Antibody Fv design against a cupin 2 barrel domain

Target, a Cupin 2 conserved barrel domain protein from Pseudomonadota: MHRDEFLAALSSEGFNEVVTVTREPNVALDLHAHPFEAKALILEGNLTIRTGRTDDDARTYSAGDVFHLAANIEHSEQYGPEGVSYLVGRK

Starting Fv: VH: QVQLLESGGGLVQPGGSLRLSCAASGFTFSRYFMSWVRQAPGKGLEWVSGILAFRGSTYYADSVKGRFTISRDNSKNTLYLQMNSLRAEDTAVYYCARKDDDEGDRGYFDYWGQGTLVTVSS VL: QSVLTQPPSASGTPGQRVTISCSGSSSILGLSSVSWYQQLPGTAPKLLIYKNNERPSGVPDRFSGSKSGTSASLAISGLQSEDEADYYCSAEDFSKDTWVFGGGTKLTVL

This is the structural model for those sequences.
Amino acid sequence: MHRDEFLAALSSEGFNEVVTVTREPNVALDLHAHPFEAKALILEGNLTIRTGRTDDDARTYSAGDVFHLAANIEHSEQYGPEGVSYLVGRK
Amino acid sequence: QVQLLESGGGLVQPGGSLRLSCAASGFTFSRYFMSWVRQAPGKGLEWVSGILAFRGSTYYADSVKGRFTISRDNSKNTLYLQMNSLRAEDTAVYYCARKDDDEGDRGYFDYWGQGTLVTVSS
Amino acid sequence: QSVLTQPPSASGTPGQRVTISCSGSSSILGLSSVSWYQQLPGTAPKLLIYKNNERPSGVPDRFSGSKSGTSASLAISGLQSEDEADYYCSAEDFSKDTWVFGGGTKLTVL
């Protein structure tokens, strides 16, 4: 997705808290959840999100990809060998 | 005791080149998005360029794109700005600034150096 | 012109409350938080407010910030002579991965 399309989508969907996040290479975050809904566009690098207990629930997102997590969904995160940078809206 | 110490400023003719350096200490330099911000005499602040932690992806204001190159050497805790094709309007104090990486939010500049003066004049 | 608009000057007397405005487009201030910087004469800028209304350690609580819609404000209560400085608002332009500053406000303490 193009950046301008993504920012317009965030605005129209009521995401009014936007940040840019950068994470270091080859680090993982264990299972956790957030009380906010999150929608993110990957800018650089890659990120794997697991929302279940099997590899079938894992997805890897690269530059131009969008991920969307409802509030309170348990997930884990794995950052690729170049880290990851993404633009995220929260609500 | 975060410190940012700029150097390399001076007088240069239009069309000339200059390289600025910023020595960082008191923090883990490689983890921070770093920027150059400039201020022309008697004028306001203008963000010039930034460089991402880890991978070193680079960002530029339209006013300097194609002429300036930001870089970093994490082994020396040093940020650089290579300025080519300099113009009179590039005359300014150039500040090295760190962007806060707390919670991944990079929306503000939490530490600034004292600046180095670049004068572009015939 | 600056993407963020500030009044070029403001003034007050010691003990008064003054405010400095910062306005911008919905594409900038509608999405970005605002930060404020104080620049004393002859010195580098210093972070004063971040995330619209948060103060870094060491900044007195007489400095406060707010944002509503596409307008942000810095308020200084109990004005002191050492508050005489230039004040800049700043925000991120997420569409360009750039950062923008307001034109600055020169505060004079009379």
């Amino acid at each position: 997705m193009h950046r301008d399309e993504f920012l317009a989508a965030l605005s129209s969907e009521g995401f009014n808290e936007v940040v840019t996040v950068t994470r270091e290479p080859n680090v993982a975050l264990d299972l956790h959840a957030h009380p906010f809904e999150a929608k993110a566009l990957i800018l650089e690098g890659n990120l794997t999100i697991r929302t279940g207990r099997t590899d079938d629930d894992a997805r890897t997102y690269s530059a131009g990809d969008v991920f969307h997590l409802a509030a309170n969904i348990e997930h884990s995160e794995q950052y690729g060998p170049e880290g990851v940078s993404y633009l995220v809206g929260r609500k | 005791q975060v410190q940012l110490l700029e150097s390399g400023g001076g007088l240069v003719q239009p069309g000339g080149s200059l390289r600025l350096s910023c020595a960082a200490s008191g923090f883990t330099f490689s983890r921070y998005f770093m920027s150059w911000v400039r201020q022309a005499p008697g004028k306001g602040l203008e963000w010039v360029s930034g460089i991402l932690a880890f991978r070193g992806s680079t960002y530029y204001a339209d006013s300097v794109k194609g002429r300036f190159t930001i870089s970093r050497d994490n082994s020396k805790n040093t940020l650089y700005l290579q300025m080519n094709s300099l113009r009179a309007e590039d005359t300014a104090v150039y500040y090295c600034a760190r962007k806060d990486d707390d919670e991944g939010d990079r929306g503000y500049f939490d530490y600034w150096g004292q600046g180095t003066l670049v004068t572009v004049s015939s | 012109q600056s993407v963020l608009t500030q009044p070029p000057s403001a003034s007050g007397t010691p003990g008064q409350r003054v405010t400095i405005s910062c306005s911008g487009s919905s594409s900038i201030l509608g999405l970005s938080s605002v930060s404020w910087y104080q620049q004393l004469p002859g010195t580098a800028p210093k972070l004063l407010i971040y995330k619209n209304n948060e103060r870094p350690s060491g900044v007195p609580d007489r400095f406060s910030g707010s944002k509503s819609g596409t307008s942000a404000s810095l308020a200084i209560s109990g004005l002191q002579s050492e508050d005489e400085a230039d004040y800049y608002c700043s925000a991120e332009d997420f569409s360009k991965d750039t950062w923008v500053f307001g034109g600055g406000t020169k505060l004079t303490v009379l």

The site runs along strand residues Val18 to Arg23, beside Ser85, Leu87 and Arg90. Helical Arg3, Leu7 and Ser11 lie toward one end; Glu44 and loop residues Glu24, Pro25 and Glu82 lie toward the other. Target residues carry no prefix, while H: and L: mark the antibody's heavy and light chains, each numbered sequentially.

Initially, CDR-H2 covers Thr22 to Pro25 and bonds to Glu44 and Glu82, while H:Arg31 pairs with Glu24 and H:Arg106 rests on Thr20. The light chain covers the hydrophobic patch around Val18 and reaches Arg3 and Thr20.

Each design is compared with the reference, the best sequence so far, beginning with the starting Fv. Every structure here, and every gain, loss or tie, is a computational estimate rather than a measurement.

Design 1. H:p.Arg31Lys, H:p.Leu52Asn and H:p.Gly104Leu together have a neutral predicted effect, so the reference stays. In CDR-H1, lysine drops the salt bridge to Glu24. In CDR-H2, asparagine only grazes Thr22, where leucine packed, and H:Arg55 stops packing on Glu82. In CDR-H3, glycine's faint contact with Thr20 to Arg23 gives way to leucine brushing Val19 and Arg90. The tie could conceal opposing effects.

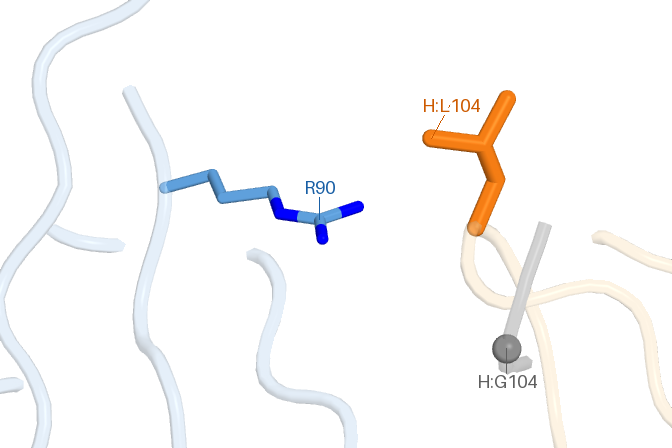
H:p.Gly104Leu near Arg90, with the old binder laid onto the new pose (old side chain gray, new one orange, target residues blue). These views use one predicted model apiece and draw its polar contacts as dashes; the discussion ignores those that don't recur across predictions.

Design 2. H:p.Arg31Pro, H:p.Leu52Phe and L:p.Glu92Ile are expected to hurt. No reliable pose emerges, so any explanation rests on the old contacts. Proline cannot form the salt bridge to Glu24, phenylalanine adds bulk at Thr22, and isoleucine in CDR-L3 lacks the group that hydrogen-bonded to Thr20.

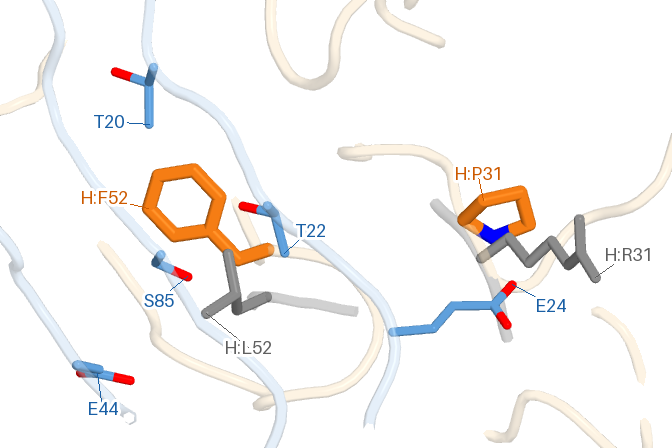
H:p.Leu52Phe and H:p.Arg31Pro with Thr20, Thr22, Glu24, Glu44 and Ser85.

Design 3. For H:p.Leu52Asn with L:p.Leu31Phe, the predicted effect is positive, and both enter the reference. In CDR-L1, phenylalanine extends leucine's packing on Val18 to Leu7 and Ser11, and its backbone hydrogen-bonds to that of Val18. H:Asn52 sits lightly against Thr22, Glu44 and Ser85, polar surroundings that may suit an amide. H:Arg55 loses its packing on Glu82. This comparison cannot apportion the gain.

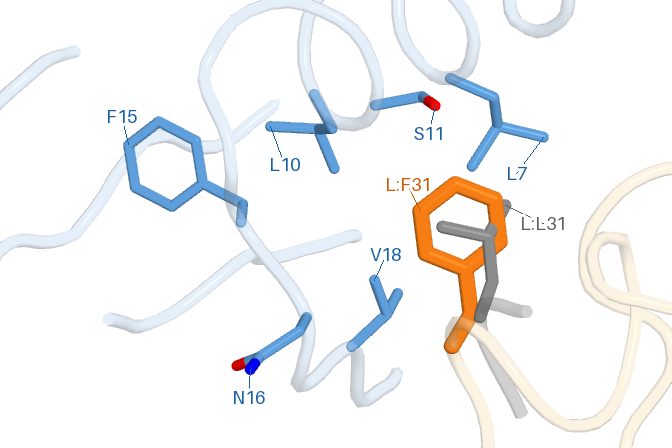
L:p.Leu31Phe with Leu7, Ser11, Val18 and neighbouring residues.

Design 4. H:p.Arg31Lys with L:p.Phe31Leu is expected to make little difference and is not adopted. Lysine keeps the Glu24 salt bridge, and leucine reproduces the ring's packing and the backbone bond to Val18. The ring therefore looks dispensable, pointing to H:Asn52 as the likelier source of the previous gain. This sequence differs from design 1 only in retaining H:Gly104, suggesting that leucine there was a cost.

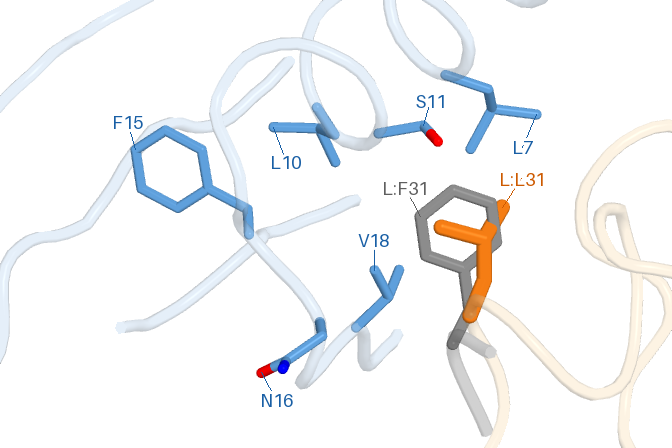
L:p.Phe31Leu with Leu7, Ser11, Val18 and neighbouring residues.

Design 5. Combining H:p.Arg55Tyr and H:p.Gly104Asn is expected to hurt badly. The complex cannot be modelled with confidence. The reference's arginine forms salt bridges with Glu44 and Glu82, which uncharged tyrosine cannot replace, and asparagine adds a side chain where glycine lies beside the target strand. Either could be responsible.

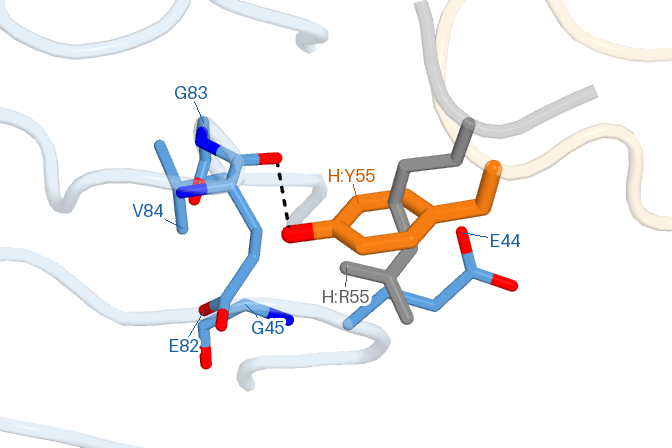
H:p.Arg55Tyr with Glu44, Gly45, Glu82, Gly83 and Val84.

Design 6. H:p.Arg55Asn, L:p.Gly30Asn and L:p.Phe94Arg have a strongly negative predicted effect. The pose is uncertain. The positive charge facing Glu44 and Glu82 is gone, and a charge replaces the CDR-L3 ring that covered Leu7, Val18, Val19 and Leu87, probably a poor match for that nonpolar patch. L:Gly30 had only skimmed Asn16, so its role is unclear.

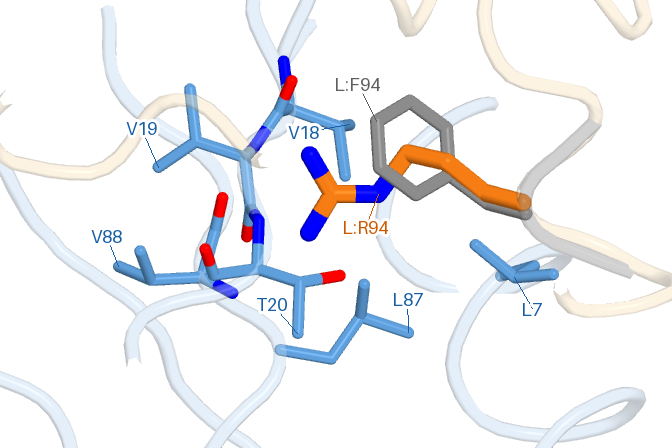
L:p.Phe94Arg with Leu7, Val18, Val19 and Leu87, the variant laid onto the earlier design's pose.

Design 7. With H:p.Asn52Leu, H:p.Gly104Pro and L:p.Phe31Tyr, the predicted effect is sharply negative. No dependable pose is found. Leucine returns a nonpolar group to the surroundings of Thr22, proline restricts the CDR-H3 backbone and removes its amide hydrogen, and tyrosine brings a hydroxyl toward Leu7 and Val18. Their contributions cannot be separated.

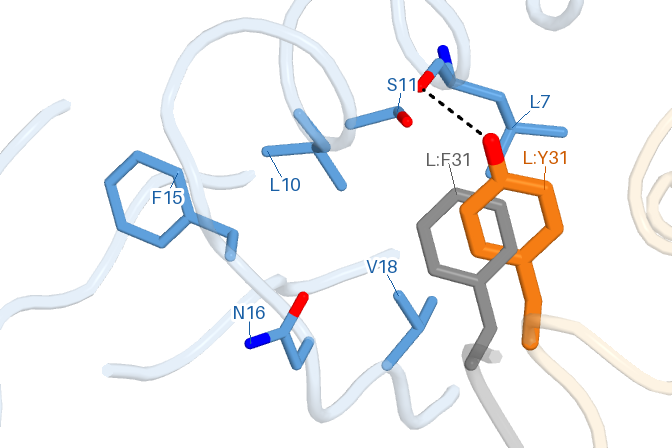
L:p.Phe31Tyr with Leu7, Ser11, Val18 and neighbouring residues.

Design 8. H:p.Asn52His and L:p.Glu92Tyr are expected to hurt considerably. Both original side chains touch the target only lightly, near Thr22 and Thr20 respectively, and the variant has no trustworthy pose. Lost contacts explain little, though the larger rings may crowd the strand.

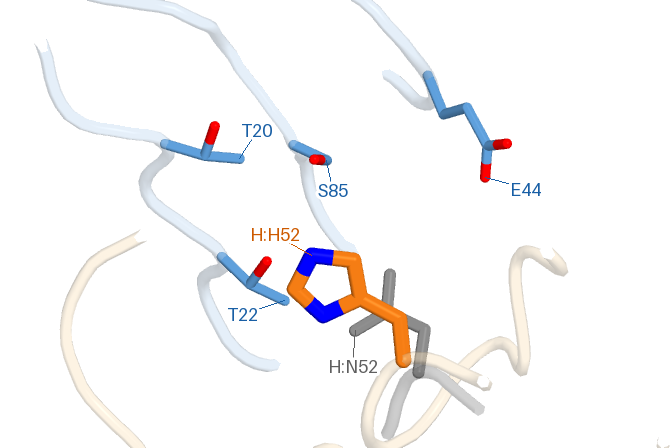
H:p.Asn52His with Thr20, Thr22, Glu44 and Ser85.

Design 9. The predicted effect of H:p.Gly104Glu plus L:p.Phe94Tyr is strongly negative. Placement on the target is unresolved. Tyrosine keeps the ring but may bury a hydroxyl among Leu7, Val18, Val19 and Leu87. Glutamate adds both bulk and charge beside Thr20 to Arg23, so the hydroxyl alone cannot be blamed.

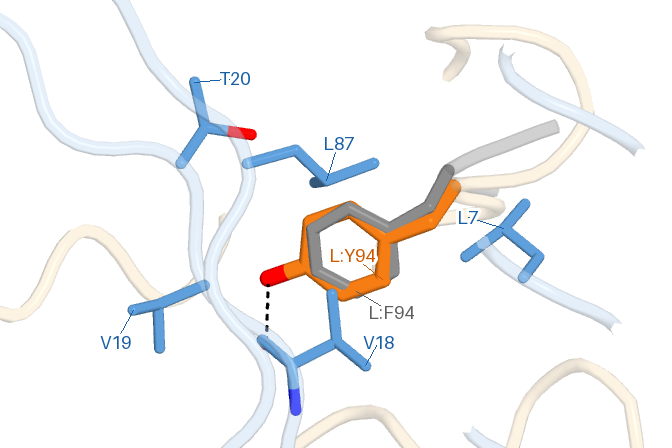
L:p.Phe94Tyr with Leu7, Val18, Val19, Thr20 and Leu87.

Design 10. H:p.Phe54His with H:p.Arg106Lys is expected to hurt. In the reference, phenylalanine lies across Thr22 to Pro25 and arginine packs on Thr20. A smaller, more polar ring and a lysine without the flat guanidinium may cover these surfaces less well, but there is no confident model to confirm it.

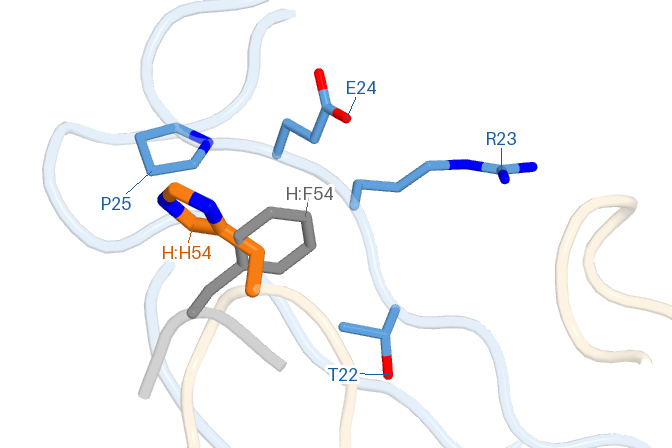
H:p.Phe54His with Thr22, Arg23, Glu24 and Pro25.

Design 11. H:p.Phe54Tyr, H:p.Asp105Val and L:p.Phe31Leu are expected to help, and all are carried forward. Tyrosine preserves the packing on Thr22 to Pro25, while leucine holds Val18 but gives up Leu7 and Ser11. Valine packs on Val19, whereas aspartate merely brushed Thr20. Its neighbours H:Gly104 and H:Arg106 gain backbone-to-backbone hydrogen bonds with Thr22 and Thr20.

Valine favors extended conformations and may help CDR-H3 pair with the target strand, though it is not tested alone. The gain comes despite losing the H:Arg31 salt bridge to Glu24 and the packing of H:Arg55 on Glu44.

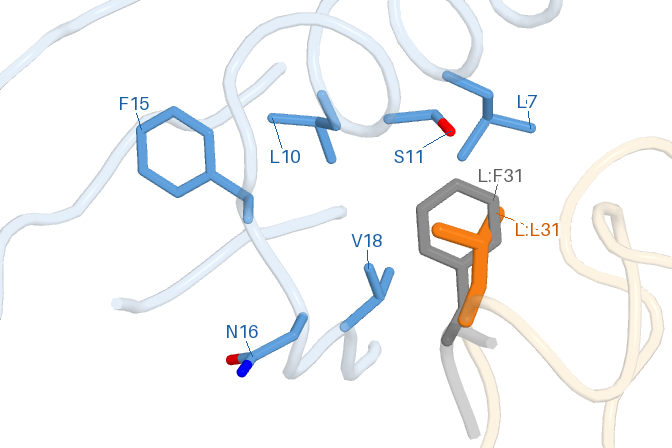
L:p.Phe31Leu with Leu7, Ser11, Val18 and neighbouring residues.

Design 12. H:p.Ser57Arg and L:p.Asp97Ser give a large negative predicted effect. The model no longer settles on a credible pose. Serine had hydrogen-bonded to Glu44, and arginine, though complementary in charge, may be too long for that spot. The CDR-L3 swap removes the acid that paired with Arg3.

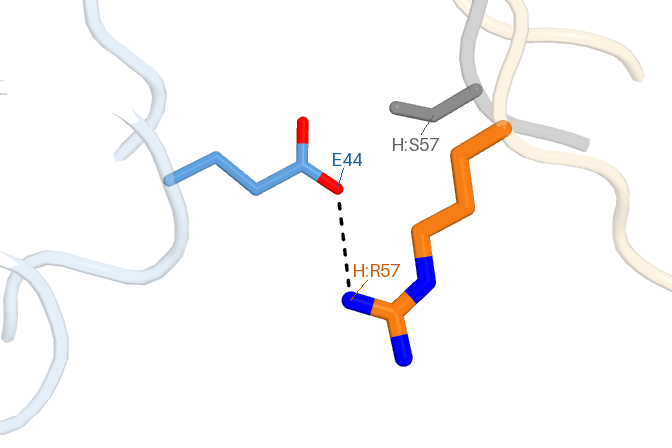
H:p.Ser57Arg with Glu44.

Design 13. Pairing H:p.Tyr54Leu with L:p.Asp97Phe is expected to hurt substantially. The binding geometry is uncertain. Leucine lacks the flat face that covered Thr22 to Pro25, and phenylalanine cannot form a salt bridge with Arg3. Losing that acid is common to this design and the previous one, although neither isolates it.

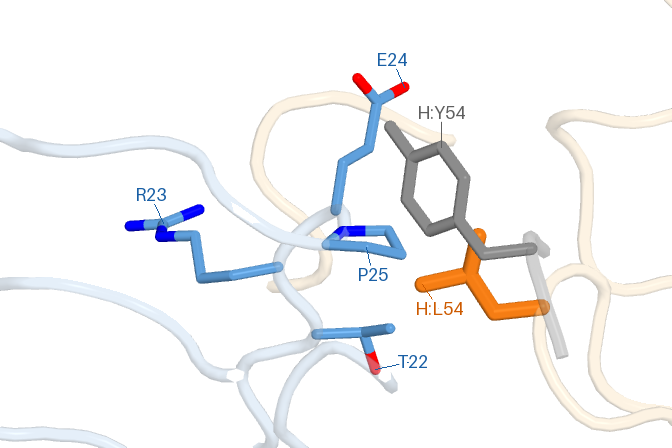
H:p.Tyr54Leu with Thr22, Arg23, Glu24 and Pro25.

Design 14. For H:p.Arg31Lys and H:p.Ala53Pro, the predicted effect is positive, making this the new reference. Proline packs on Thr22, where alanine had no lasting contact, and may stiffen CDR-H2. Neither arginine nor lysine engages the target steadily here, so proline is the more plausible contributor. Hydrogen bonds from H:Asn52 to Thr22 and from the L:Leu31 backbone to Val18 are lost.

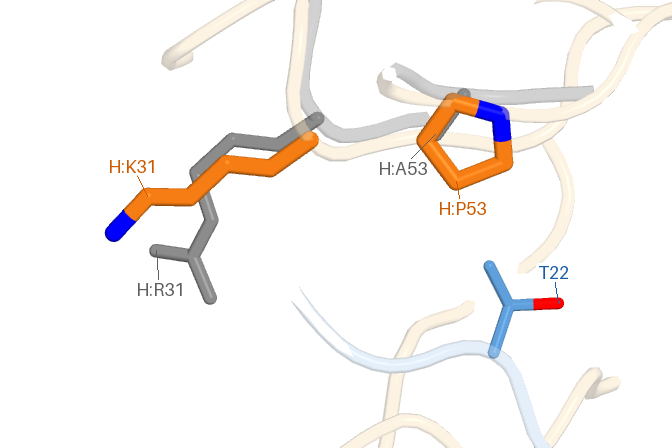
H:p.Ala53Pro and H:p.Arg31Lys with Thr22.

Design 15. H:p.Arg55Tyr with H:p.Gly104Leu is expected to hurt greatly. Tyrosine packs on Glu44, Gly45 and Glu82 and hydrogen-bonds to the Gly45 backbone, but the Glu44 salt bridge disappears. Leucine makes only glancing contacts, and the CDR-H3 backbone bonds to Thr22 and Thr20 both break. H:Lys31 gains a salt bridge to Glu24, which apparently cannot compensate.

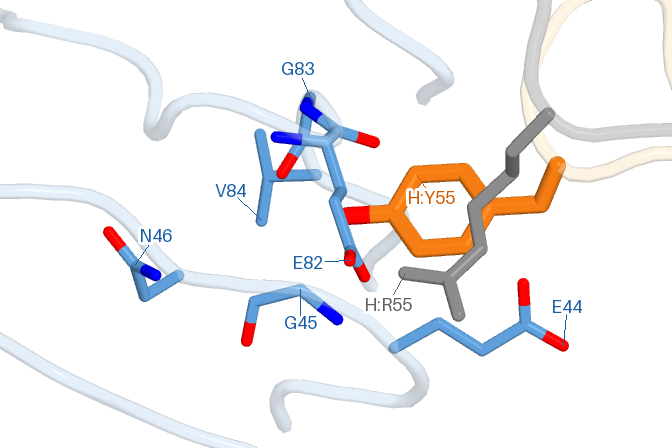
H:p.Arg55Tyr with Glu44, Gly45, Glu82 and neighbouring residues.

Design 16. H:p.Gly104Tyr and L:p.Phe94Leu have a markedly negative predicted effect. Tyrosine packs on Arg90, but the backbone bonds to Thr22 and Thr20 again vanish, suggesting that a side chain here obstructs strand pairing. Leucine keeps the backbone bond to Arg3 and most of the hydrophobic patch but misses Val19. L:Leu31 regains its bond to Val18.

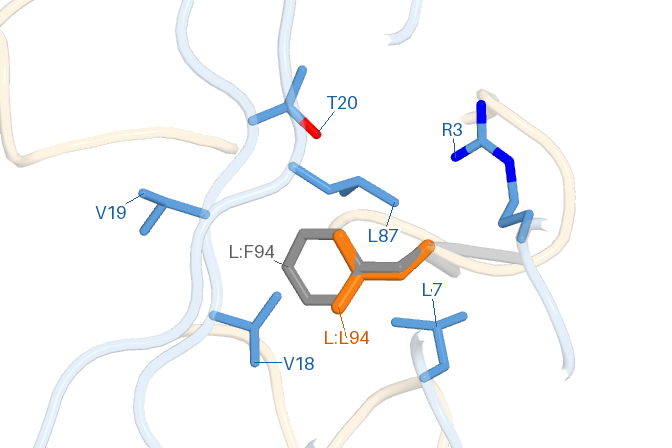
L:p.Phe94Leu with Arg3, Leu7, Val18, Val19, Thr20 and Leu87.

Design 17. Together, H:p.Ser57Tyr and L:p.Phe94Leu are expected to hurt severely. Tyrosine trades serine's hydrogen bond to Glu44 for packing, and H:Pro53 comes off Thr22. Leucine now misses both Val19 and Leu87, consistent with its being too small to span the patch. The L:Leu31 bond to Val18 returns, again without rescuing the design.

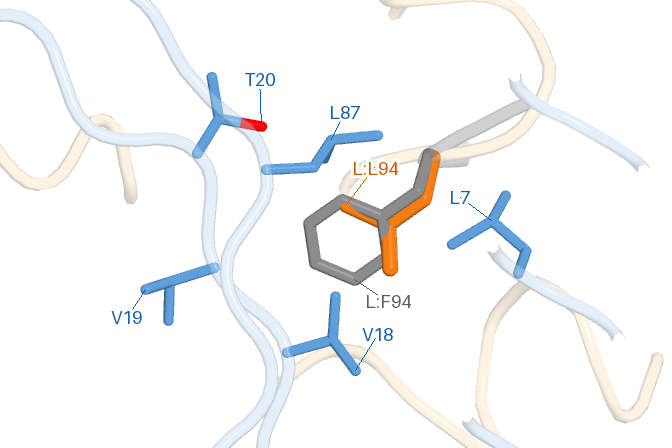
L:p.Phe94Leu with Leu7, Val18, Val19, Thr20 and Leu87.

Design 18. The predicted effect of H:p.Arg55His, H:p.Glu103Met and H:p.Val105Asn is negative. Histidine hydrogen-bonds to Glu44 and Ser85 but loses the salt bridge and the packing on Glu82. Methionine retains the backbone bond to Arg23, while asparagine only grazes Val19, where valine packed. H:Asn52 regains its bond to Thr22 as H:Pro53 loses contact. The new hydrogen bonds seem a poor exchange for charge pairing and nonpolar packing.

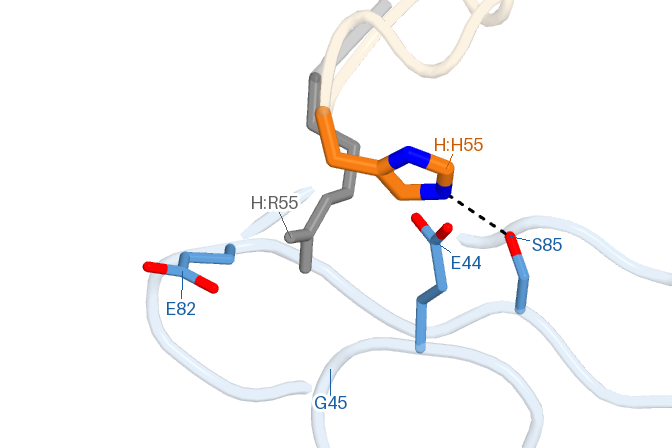
H:p.Arg55His with Glu44, Gly45, Glu82 and Ser85.

The best overall is design 14, predicted to be far better than the start, with moderate confidence in its interface. It carries H:p.Arg31Lys, H:p.Leu52Asn, H:p.Ala53Pro, H:p.Phe54Tyr and H:p.Asp105Val, with the original light chain.

Final Fv: VH: QVQLLESGGGLVQPGGSLRLSCAASGFTFSKYFMSWVRQAPGKGLEWVSGINPYRGSTYYADSVKGRFTISRDNSKNTLYLQMNSLRAEDTAVYYCARKDDDEGVRGYFDYWGQGTLVTVSS VL: QSVLTQPPSASGTPGQRVTISCSGSSSILGLSSVSWYQQLPGTAPKLLIYKNNERPSGVPDRFSGSKSGTSASLAISGLQSEDEADYYCSAEDFSKDTWVFGGGTKLTVL

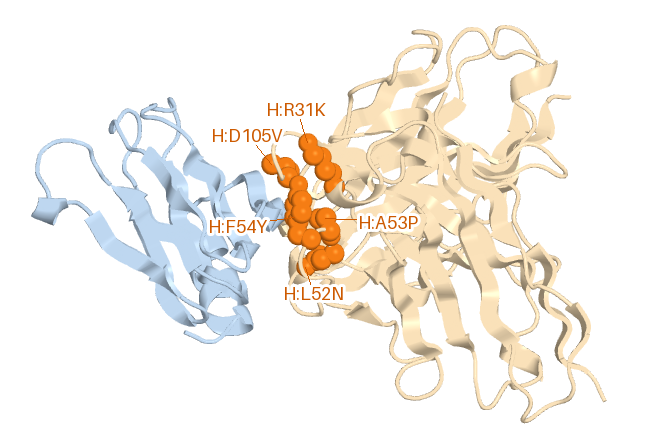
The whole final complex, with the target pale blue, the binder pale orange and side chains that differ from the start as orange spheres.

Because swaps were made in groups, the preferences at single positions are inferences. The predictions favor a CDR-H3 that pairs backbone to backbone with Thr20 and Thr22, with H:Gly104 free of a side chain, nonpolar H:Val105 on Val19 and H:Arg106 over Thr20. In CDR-H2, they favor small, polar H:Asn52, H:Pro53 against Thr22, tyrosine or phenylalanine at H:54 over Arg23 to Pro25, and positive H:Arg55 with compact H:Ser57 at Glu44.

On the light chain, they favor L:Phe94 across Leu7, Val18, Val19 and Leu87, leucine or phenylalanine at L:31, L:Glu92 beside Thr20 and acidic L:Asp97 facing Arg3. The Glu24 salt bridge appears optional. The changes to avoid are a side chain at H:104, rings at H:52, bulk at H:57, loss of charge at H:55 or L:97, and smaller or more polar replacements for L:Phe94.